Researcher: The target is a four-helix bundle copper-binding protein from an unclassified Bdellovibrio, possibly just one domain of it, and the binder is a nanobody.

Target: MIPNPSQDSDTAKAIKACFSCSRTCLETLQYCLHQKVSKFTGKQLAILQFCADSCQTSAGMMMADISIHHQSCELTFELCTRCAEECERYQDDTVMSRCADECRRCADICRAMAGMTVQISGNGGREATKPARP

Starting nanobody: EVQLLESGGGLVQPGGSLRLSCAASGRTIRDYAIAWFRQAPGKERELVSEIFYSGYTIYADSVKGRFTISRDNSKNTLYLQMNSLKPEDTAVYYCNAERYGYGLYTDYWGQGTLVTVSS

A model of the two together, with the target as the first chain:
């Protein structure tokens, strides 16, 4: 990896986490495809693939310091969250549990990198904007 | 529903230390991303530090190396250890708990605790 002068410790951690998550999602996809009695839906398999693709895209954008990486991280956050949710349906399966944990970690890091603003909603849902992540 | 109560604020001299606590009740904080925010007089509320669901942490540049966020799931409590305090750290500090996923988004705020760093 060629260092980017504007890249910092948090960005480096995010790049590493995205590549690790992508690898884990692809390994988990292969695990699911090789089960003798499939319990996994096509949508669950697709989410694993899309999560992996999105992680690679976000890591690549961060490495290249392409300004739209905040937007790609927002999508990666959503895909990793959904992927974790699907894997969590299989709590007794250690492969699925490990993938869920990895996806939750990646989702958290991508949320931080995206600089998301949080709005308070509900009956007390007056506009109280949570500041963007540094 | 989660209720958050901050404590540990007070008056401290520059260079001093304080430890803030955020006690949660109603639900376990292990399922939440928990953050400290602060608001100085005349300024906007800003993120100080956050510990996410997975244990990943971030810090504002202004506090890196001086503040440490942590949580104790057994006591359902979030902490902020503040060292080498400066007058610029004077603010009301707020605890925030956020949960997302499964088609839901919720977040909760505490009432705040005042930290004054007096020269």
């Amino acid at each position: 990896m060629i260092p980017n002068p504007s890249q910092d410790s948090d960005t480096a951690k995010a790049i590493k986490a995205c590549f690790s998550c992508s690898r884990t999602c692809l390994e988990t996809l292969q695990y699911c495809l090789h089960q003798k009695v499939s319990k996994f839906t096509g949508k669950q398999l697709a989410i694993l693939q899309f999560c992996a693709d999105s992680c690679q895209t976000s890591a690549g954008m961060m490495m290249a310091d392409i300004s739209i990486h905040h937007q790609s991280c927002e999508l990666t956050f959503e895909l990793c969250t959904r992927c974790a949710e699907e894997c969590e349906r299989y709590q007794d399966d250690t492969v699925m549990s490990r993938c869920a944990d990895e996806c939750r970690r990646c989702a958290d890091i991508c949320r931080a990198m995206a600089g998301m603003t949080v709005q308070i909603s509900g009956n007390g849902g007056r506009e109280a904007t949570k500041p963007a992540r540094p | 529903e989660v209720q958050l109560l901050e404590s540990g604020g007070g008056l401290v001299q520059p260079g001093g230390s304080l430890r803030l606590s955020c006690a949660a009740s109603g639900r376990t904080i292990r399922d939440y991303a928990i953050a400290w925010f602060r608001q100085a007089p005349g300024k906007e509320r800003e993120l100080v530090s956050e510990i996410f669901y997975s244990g990943y942490t971030i810090y504002a540049d202004s506090v890196k190396g001086r503040f440490t966020i942590s949580r104790d799931n057994s006591k359902n409590t979030l902490y902020l250890q503040m060292n080498s305090l400066k007058p610029e750290d004077t603010a009301v500090y707020y605890c925030n708990a956020e949960r997302y996923g499964y088609g839901l988004y919720t977040d909760y705020w505490g009432q705040g605790t005042l930290v004054t760093v007096s020269s």

Where is the site?

Modeller: It covers a helical face around the target's Asp108 and Arg111, plus the loop near its C-terminus. Numbering is sequential along each chain, not by an antibody scheme. Every structure and effect here comes from computational prediction, not measurement.

Researcher: Hypothetically, would Glu98Leu, Leu104Arg and Asp107Asn, all in the nanobody's CDR3, make binding worse or better?

Modeller: Far worse, by prediction. Glu98 forms salt bridges with the target's Arg111, Lys130 and Arg133, while the other two positions lack steady contacts. Leucine cannot pair with those charges, which may matter in this setting. The variant has no reliable placement, so its own contacts are unknown.

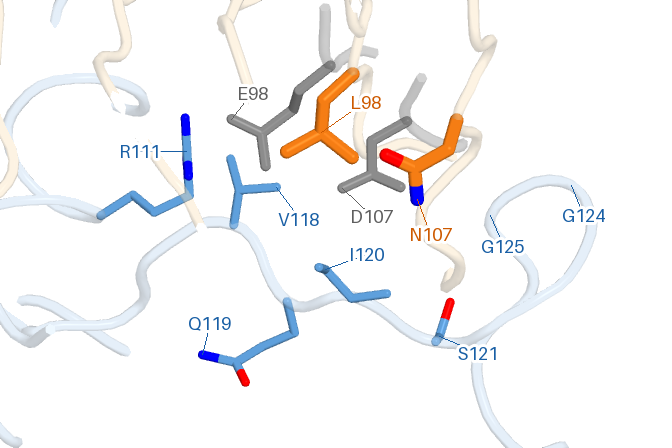
Glu98Leu and Asp107Asn near the target's Arg111 and Val118, with old side chains gray, new ones orange and target residues blue. Dashes in these pictures mark polar contacts in a single prediction; the description keeps to bonds found in a majority of the models.

Researcher: Is the effect of Tyr53Gln, Tyr56Phe and Tyr102Lys on affinity positive, negative or null?

Modeller: Negative, as modelled, with an uncertain pose. In CDR2, Tyr53 rests against the target's Arg104 and Tyr56 against Ile109. In CDR3, Tyr102 hydrogen-bonds to the target's Glu85 and Glu88. Lysine could complement those acids, but perhaps cannot replace a ring's broad surface.

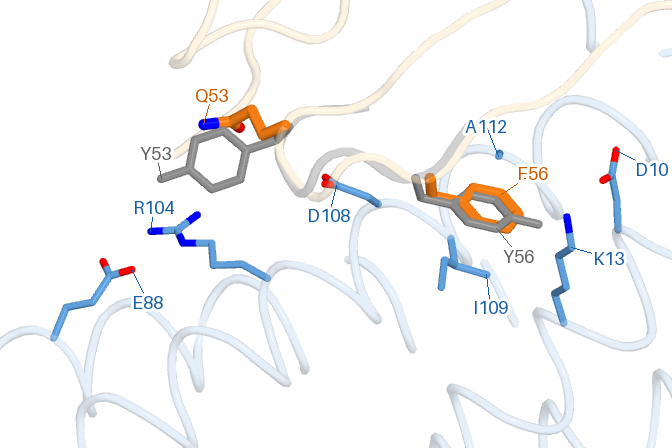
Tyr56Phe and Tyr53Gln near the target's Arg104, Asp108 and Ile109.

Researcher: Do Tyr53Phe, Tyr100Leu and Tyr105Thr give a stronger or weaker binder than the incumbent, the best design so far?

Modeller: A much weaker one is predicted, with no dependable pose. CDR3's Tyr100 lies against the target's Phe77 and Arg111 and hydrogen-bonds to Asp108, while Tyr105 meets Val118. Leucine cannot make that bond and threonine has less reach, so either could contribute.

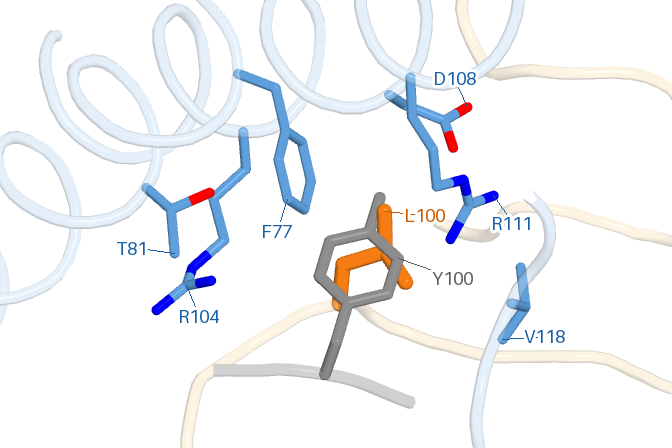
Tyr100Leu near the target's Phe77, Asp108 and Arg111.

Researcher: Would Ser54Asn, Tyr56Pro and Tyr102Lys make binding worse or better?

Modeller: Far worse in the prediction, which leaves the pose unresolved. CDR2's Ser54 hydrogen-bonds to the target's Asp108 through both backbone and side chain. Asparagine changes that geometry, proline may distort the loop, and the rings facing Ile109 and Glu85 both disappear.

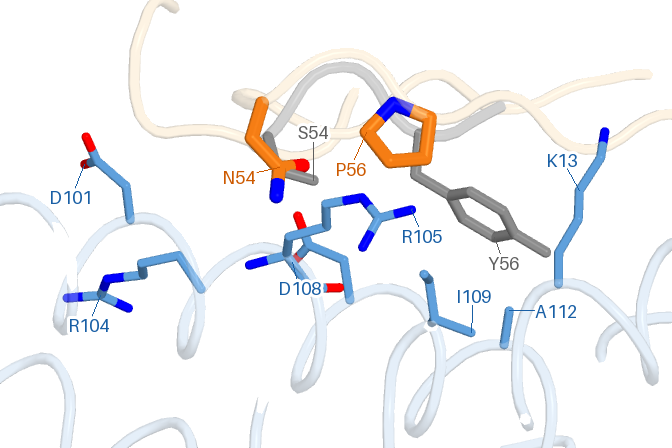
Ser54Asn and Tyr56Pro near the target's Arg105, Asp108 and Ile109.

Researcher: What effect do Phe52Leu, Tyr56Leu and Ile58Asn have on affinity?

Modeller: A strongly negative computed effect, without a trustworthy pose. These CDR2 residues cover the target's helix: Phe52 spans Asp108, Arg111 and Ala112, Tyr56 meets Ile109, and Ile58 reaches Ala112. Smaller or more polar replacements probably cover it less well.

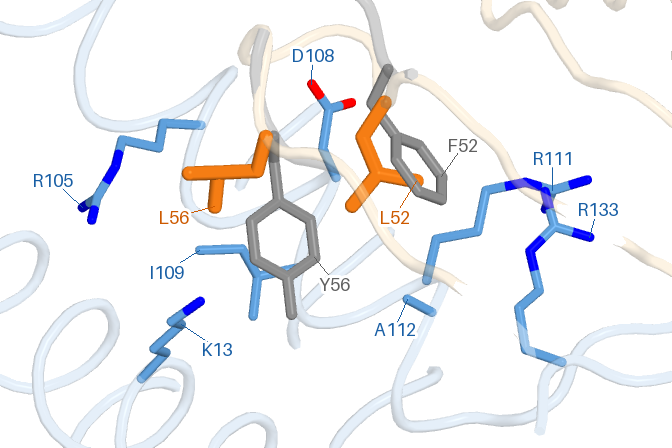
Phe52Leu and Tyr56Leu near the target's Ile109, Arg111 and Ala112.

Researcher: Is the variant with Tyr100Trp, Tyr102Arg and Gly103Asn stronger or weaker?

Modeller: Much weaker, the model predicts, and it cannot be placed reliably. Tryptophan lacks the hydroxyl Tyr100 offers the target's Asp108, and arginine replaces the ring against Glu85. Gly103 only grazes Glu85, but its flexibility may help CDR3 turn.

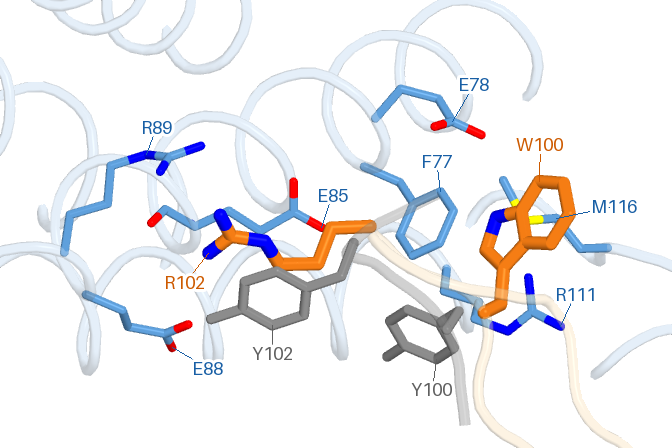
Tyr100Trp and Tyr102Arg near the target's Phe77, Glu85 and Glu88.

Researcher: Would Ser54Arg, Gly101Ser and Thr106Ser make the nanobody bind worse or better?

Modeller: Far worse, as computed, with no settled pose. In CDR3, Gly101 only brushes the target's Thr81 and Glu85, and Thr106 has no steady partner. My suspicion falls on position 54, where a positive charge arrives beside the target's Arg105.

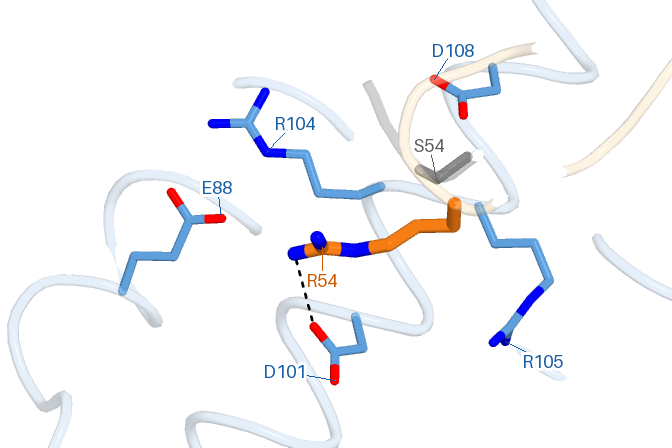
Ser54Arg near the target's Arg104, Arg105 and Asp108.

Researcher: Are Glu50Arg, Ser54Thr and Asp107Ser positive or negative for affinity?

Modeller: Strongly negative, by prediction, and the pose is unclear. CDR2's Glu50 forms a salt bridge with the target's Arg133, so reversing its charge could turn attraction into repulsion. Threonine keeps a hydroxyl for Asp108, but adds a branch that may crowd it.

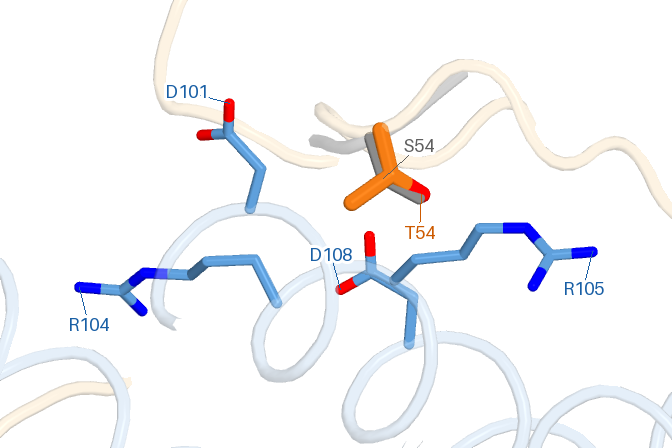
Ser54Thr near the target's Arg105 and Asp108.

Researcher: Do Tyr56Lys, Glu98Asp and Asp107Ser make a stronger binder or a weaker one?

Modeller: A far weaker one is expected, with no credible pose. Lysine puts a charge against the target's hydrophobic Ile109. Aspartate keeps Glu98's charge but is shorter, and may not reach Arg111, Lys130 and Arg133.

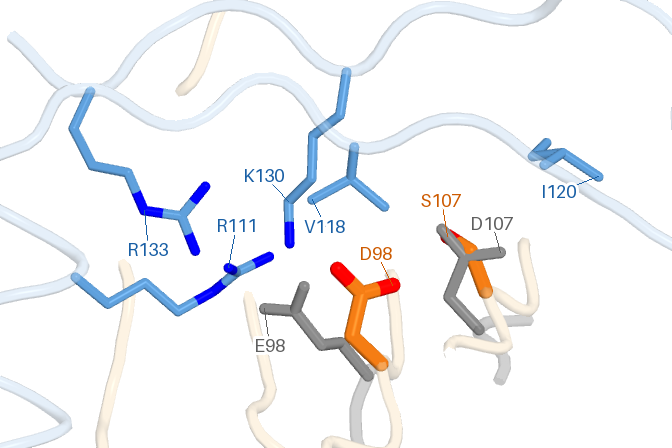
Glu98Asp and Asp107Ser near the target's Arg111, Lys130 and Arg133.

Researcher: Would binding be worse or better with Tyr53His, Tyr56Gly and Tyr100Phe?

Modeller: Far worse, as modelled, with the placement in doubt. Histidine offers the target's Arg104 a smaller ring, glycine leaves nothing against Ile109, and phenylalanine lacks the hydroxyl for Asp108. These possible costs cannot be separated. The starting design is still the incumbent.

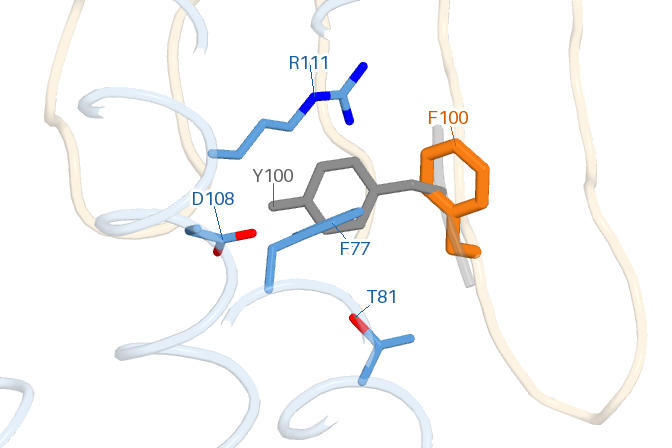
Tyr100Phe near the target's Phe77, Asp108 and Arg111.

Researcher: What is the effect of Ser54Met, Thr106Ser and Asp107Asn on affinity?

Modeller: Positive, by prediction, so all three enter the incumbent. The pose shifts. Met54 gives up serine's side-chain hydrogen bond to the target's Asp108 but keeps the backbone one, and now lies along Asp101, Arg104, Arg105 and Asp108. A flexible, uncharged chain may suit the carbon stems of these charged residues. Positions 106 and 107 still lack steady contacts, making methionine the likeliest contributor, though it is not tested alone.

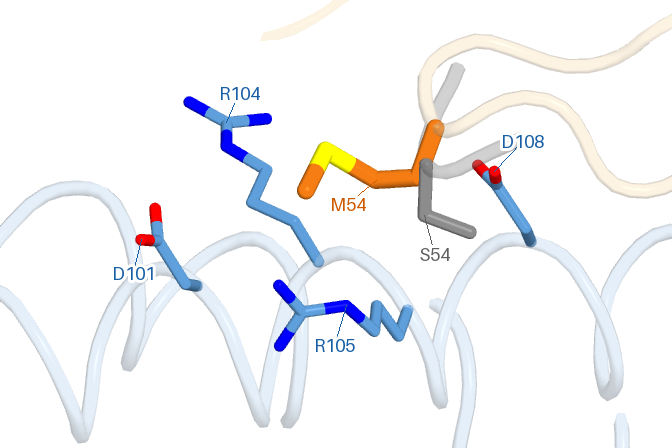
Ser54Met near the target's Asp101, Arg104, Arg105 and Asp108.

Researcher: Against this incumbent, is a variant with Tyr56Asn, Gly101Ile and Leu104Met stronger or weaker?

Modeller: Much weaker in the prediction, and not reliably positioned. Tyr56 now covers the target's Ile109 and Ala112, a nonpolar patch that asparagine probably suits poorly. Isoleucine adds bulk where Gly101 skims Thr81 and Glu85, while Leu104 has no steady contact to lose.

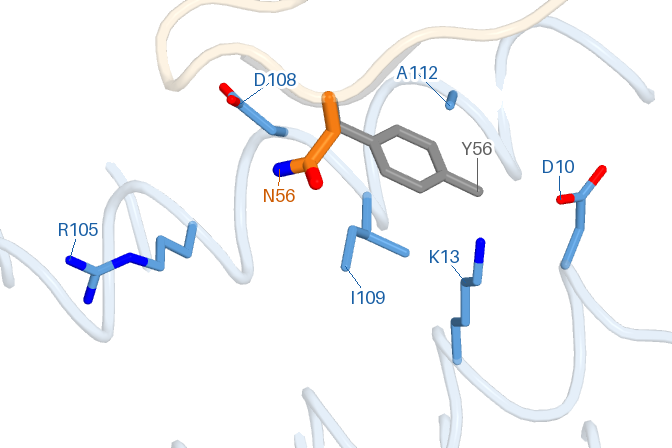
Tyr56Asn near the target's Ile109 and Ala112.

Researcher: Would Tyr56Phe, Glu98Val and Tyr102Phe make binding worse or better?

Modeller: Far worse, as computed, with no firm pose. Both rings survive, but their hydroxyls go, including the one Tyr102 can offer the target's Glu88. Valine removes Glu98's salt bridge to Arg111. These polar groups may matter in this arrangement.

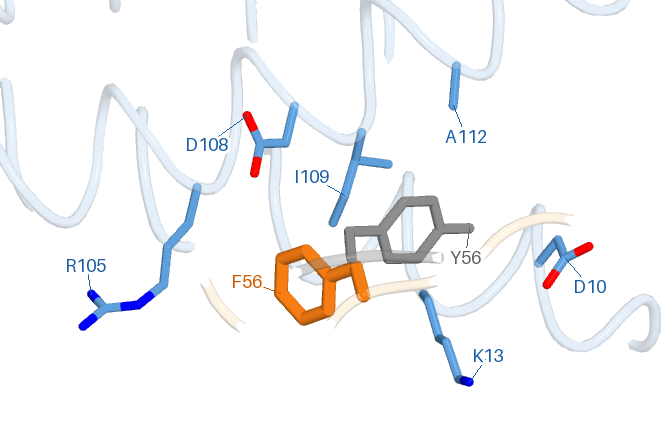
Tyr56Phe near the target's Asp10, Lys13 and Ile109.

Researcher: Is the effect of Tyr53Pro, Glu98Leu and Tyr105Trp positive, negative or null?

Modeller: Strongly positive for predicted affinity, and this becomes the incumbent. Tyr105 only brushed the target's Lys130, whereas Trp105 nestles among Phe77, Arg111, Met116 and the loop from Ala128 to Pro131. Its large ring plausibly ties helix and loop together. Leu98 trades the Arg111 salt bridge for nonpolar contact with Val118. Pro53 loses tyrosine's contact with the target's Arg104 and its backbone bond to Asp108.

Researcher: What happens around them?

Modeller: The pose shifts. The nanobody's Glu50 now pairs with Arg111, its Tyr100 leaves Arg111 and hydrogen-bonds to Glu78, and framework Arg45 meets Ile120. Glu50 taking over may explain why Leu98 is acceptable here, though no substitution can claim the gain alone.

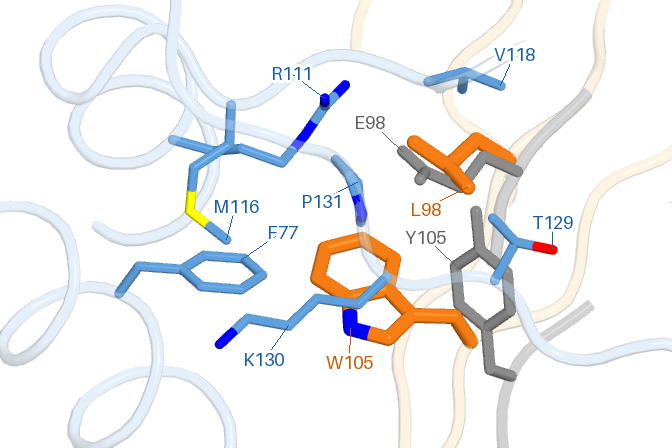
Tyr105Trp and Glu98Leu near the target's Phe77, Arg111, Val118 and Pro131.

Researcher: Do Asp31Pro, Gly101Ser and Leu104Arg give a stronger or weaker binder?

Modeller: A stronger one, by prediction, and all three carry forward. The contacts do not explain it: the nanobody's positions 31, in CDR1, and 104 have no steady partner before or after, and Ser101 grazes the target's Glu85 as glycine did. The incumbent now holds every substitution from the first round, so their effect appears to depend on context.

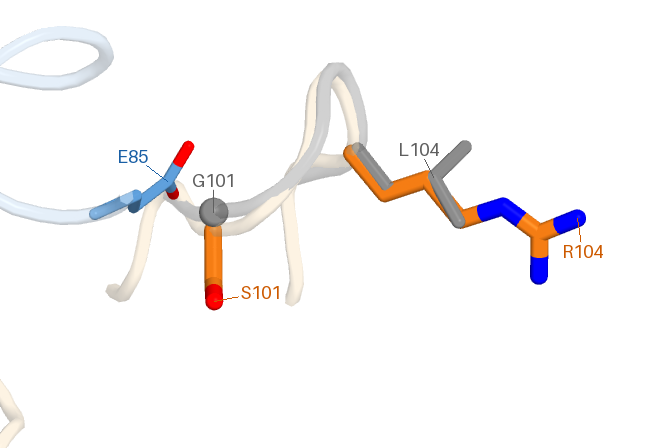
Gly101Ser and Leu104Arg, with the target's Glu85.

Researcher: Would Tyr100His, Ser101His and Trp105Asn make binding worse or better?

Modeller: Far worse, the model predicts. His100 keeps the hydrogen bond to the target's Glu78 and contact with Phe77 and Thr81, and His101 still just brushes Glu85. Asn105, however, meets only Ala128, giving up tryptophan's reach from Phe77 to Pro131, which is probably the main cost. The pose shifts too: the nanobody's Ile58 gains Ala112, but its Phe37 loses Ile120 and its Asn107 loses Val118.

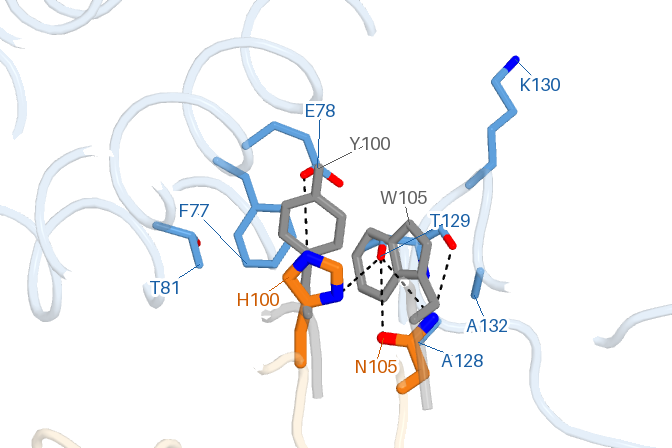
Trp105Asn and Tyr100His near the target's Phe77, Glu78 and Ala128.

Researcher: What effect do Tyr56Leu, Tyr100Gly and Tyr102Phe have on affinity?

Modeller: A strongly negative one is predicted, with no dependable pose. Tyr56 now hydrogen-bonds to the target's Asp10 and lies against Lys13, Ile109 and Ala112, a dual role leucine cannot fill. Glycine removes the side chain serving Phe77, Glu78 and Thr81. Phenylalanine could keep Tyr102's contacts with Glu85, so it seems the mildest change.

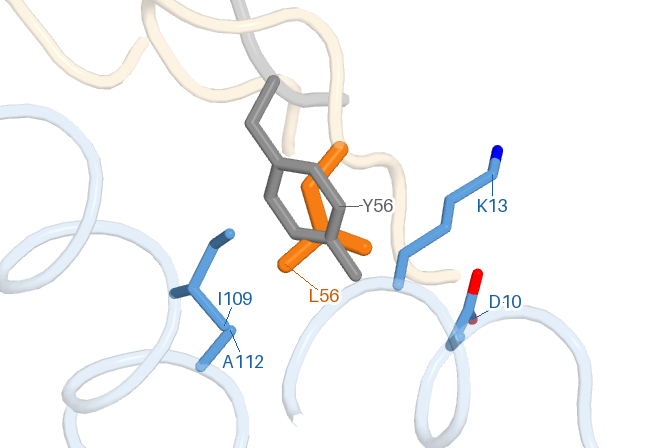
Tyr56Leu near the target's Asp10, Lys13, Ile109 and Ala112.

Researcher: Which design is best overall?

Modeller: The one carrying Asp31Pro, Tyr53Pro, Ser54Met, Glu98Leu, Gly101Ser, Leu104Arg, Tyr105Trp, Thr106Ser and Asp107Asn. It is predicted to bind far better than the start, with a confidently modelled interface.

Final nanobody: EVQLLESGGGLVQPGGSLRLSCAASGRTIRPYAIAWFRQAPGKERELVSEIFPMGYTIYADSVKGRFTISRDNSKNTLYLQMNSLKPEDTAVYYCNALRYSYGRWSNYWGQGTLVTVSS

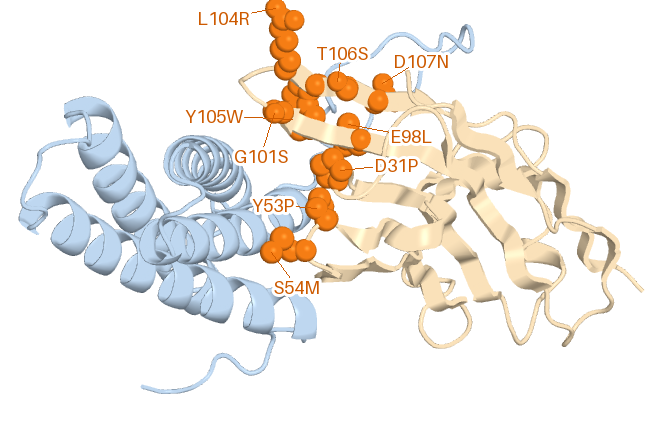
The whole final complex, with the target pale blue, the binder pale orange and side chains that differ from the start as orange spheres.

Researcher: What does this target want from a binder?

Modeller: The predictions favor broad side chains along its helices and nonpolar cover for its loop. On the nanobody, that means tryptophan at 105 between the target's Phe77 and Pro131, and leucine at 98 joining framework Phe37 and Trp109 against Val118. They favor methionine at 54 and phenylalanine at 52 around the target's Asp108, an acid at 50 for Arg111, and tyrosines at 56, 100 and 102, which combine surface contact with hydrogen bonds to Asp10, Glu78 and Glu85.

They disfavor combinations that shrink position 105, reverse the charge at 50, put arginine at 54, or replace Phe52 or those tyrosines. Since substitutions always come in groups here, each single-position preference remains an inference.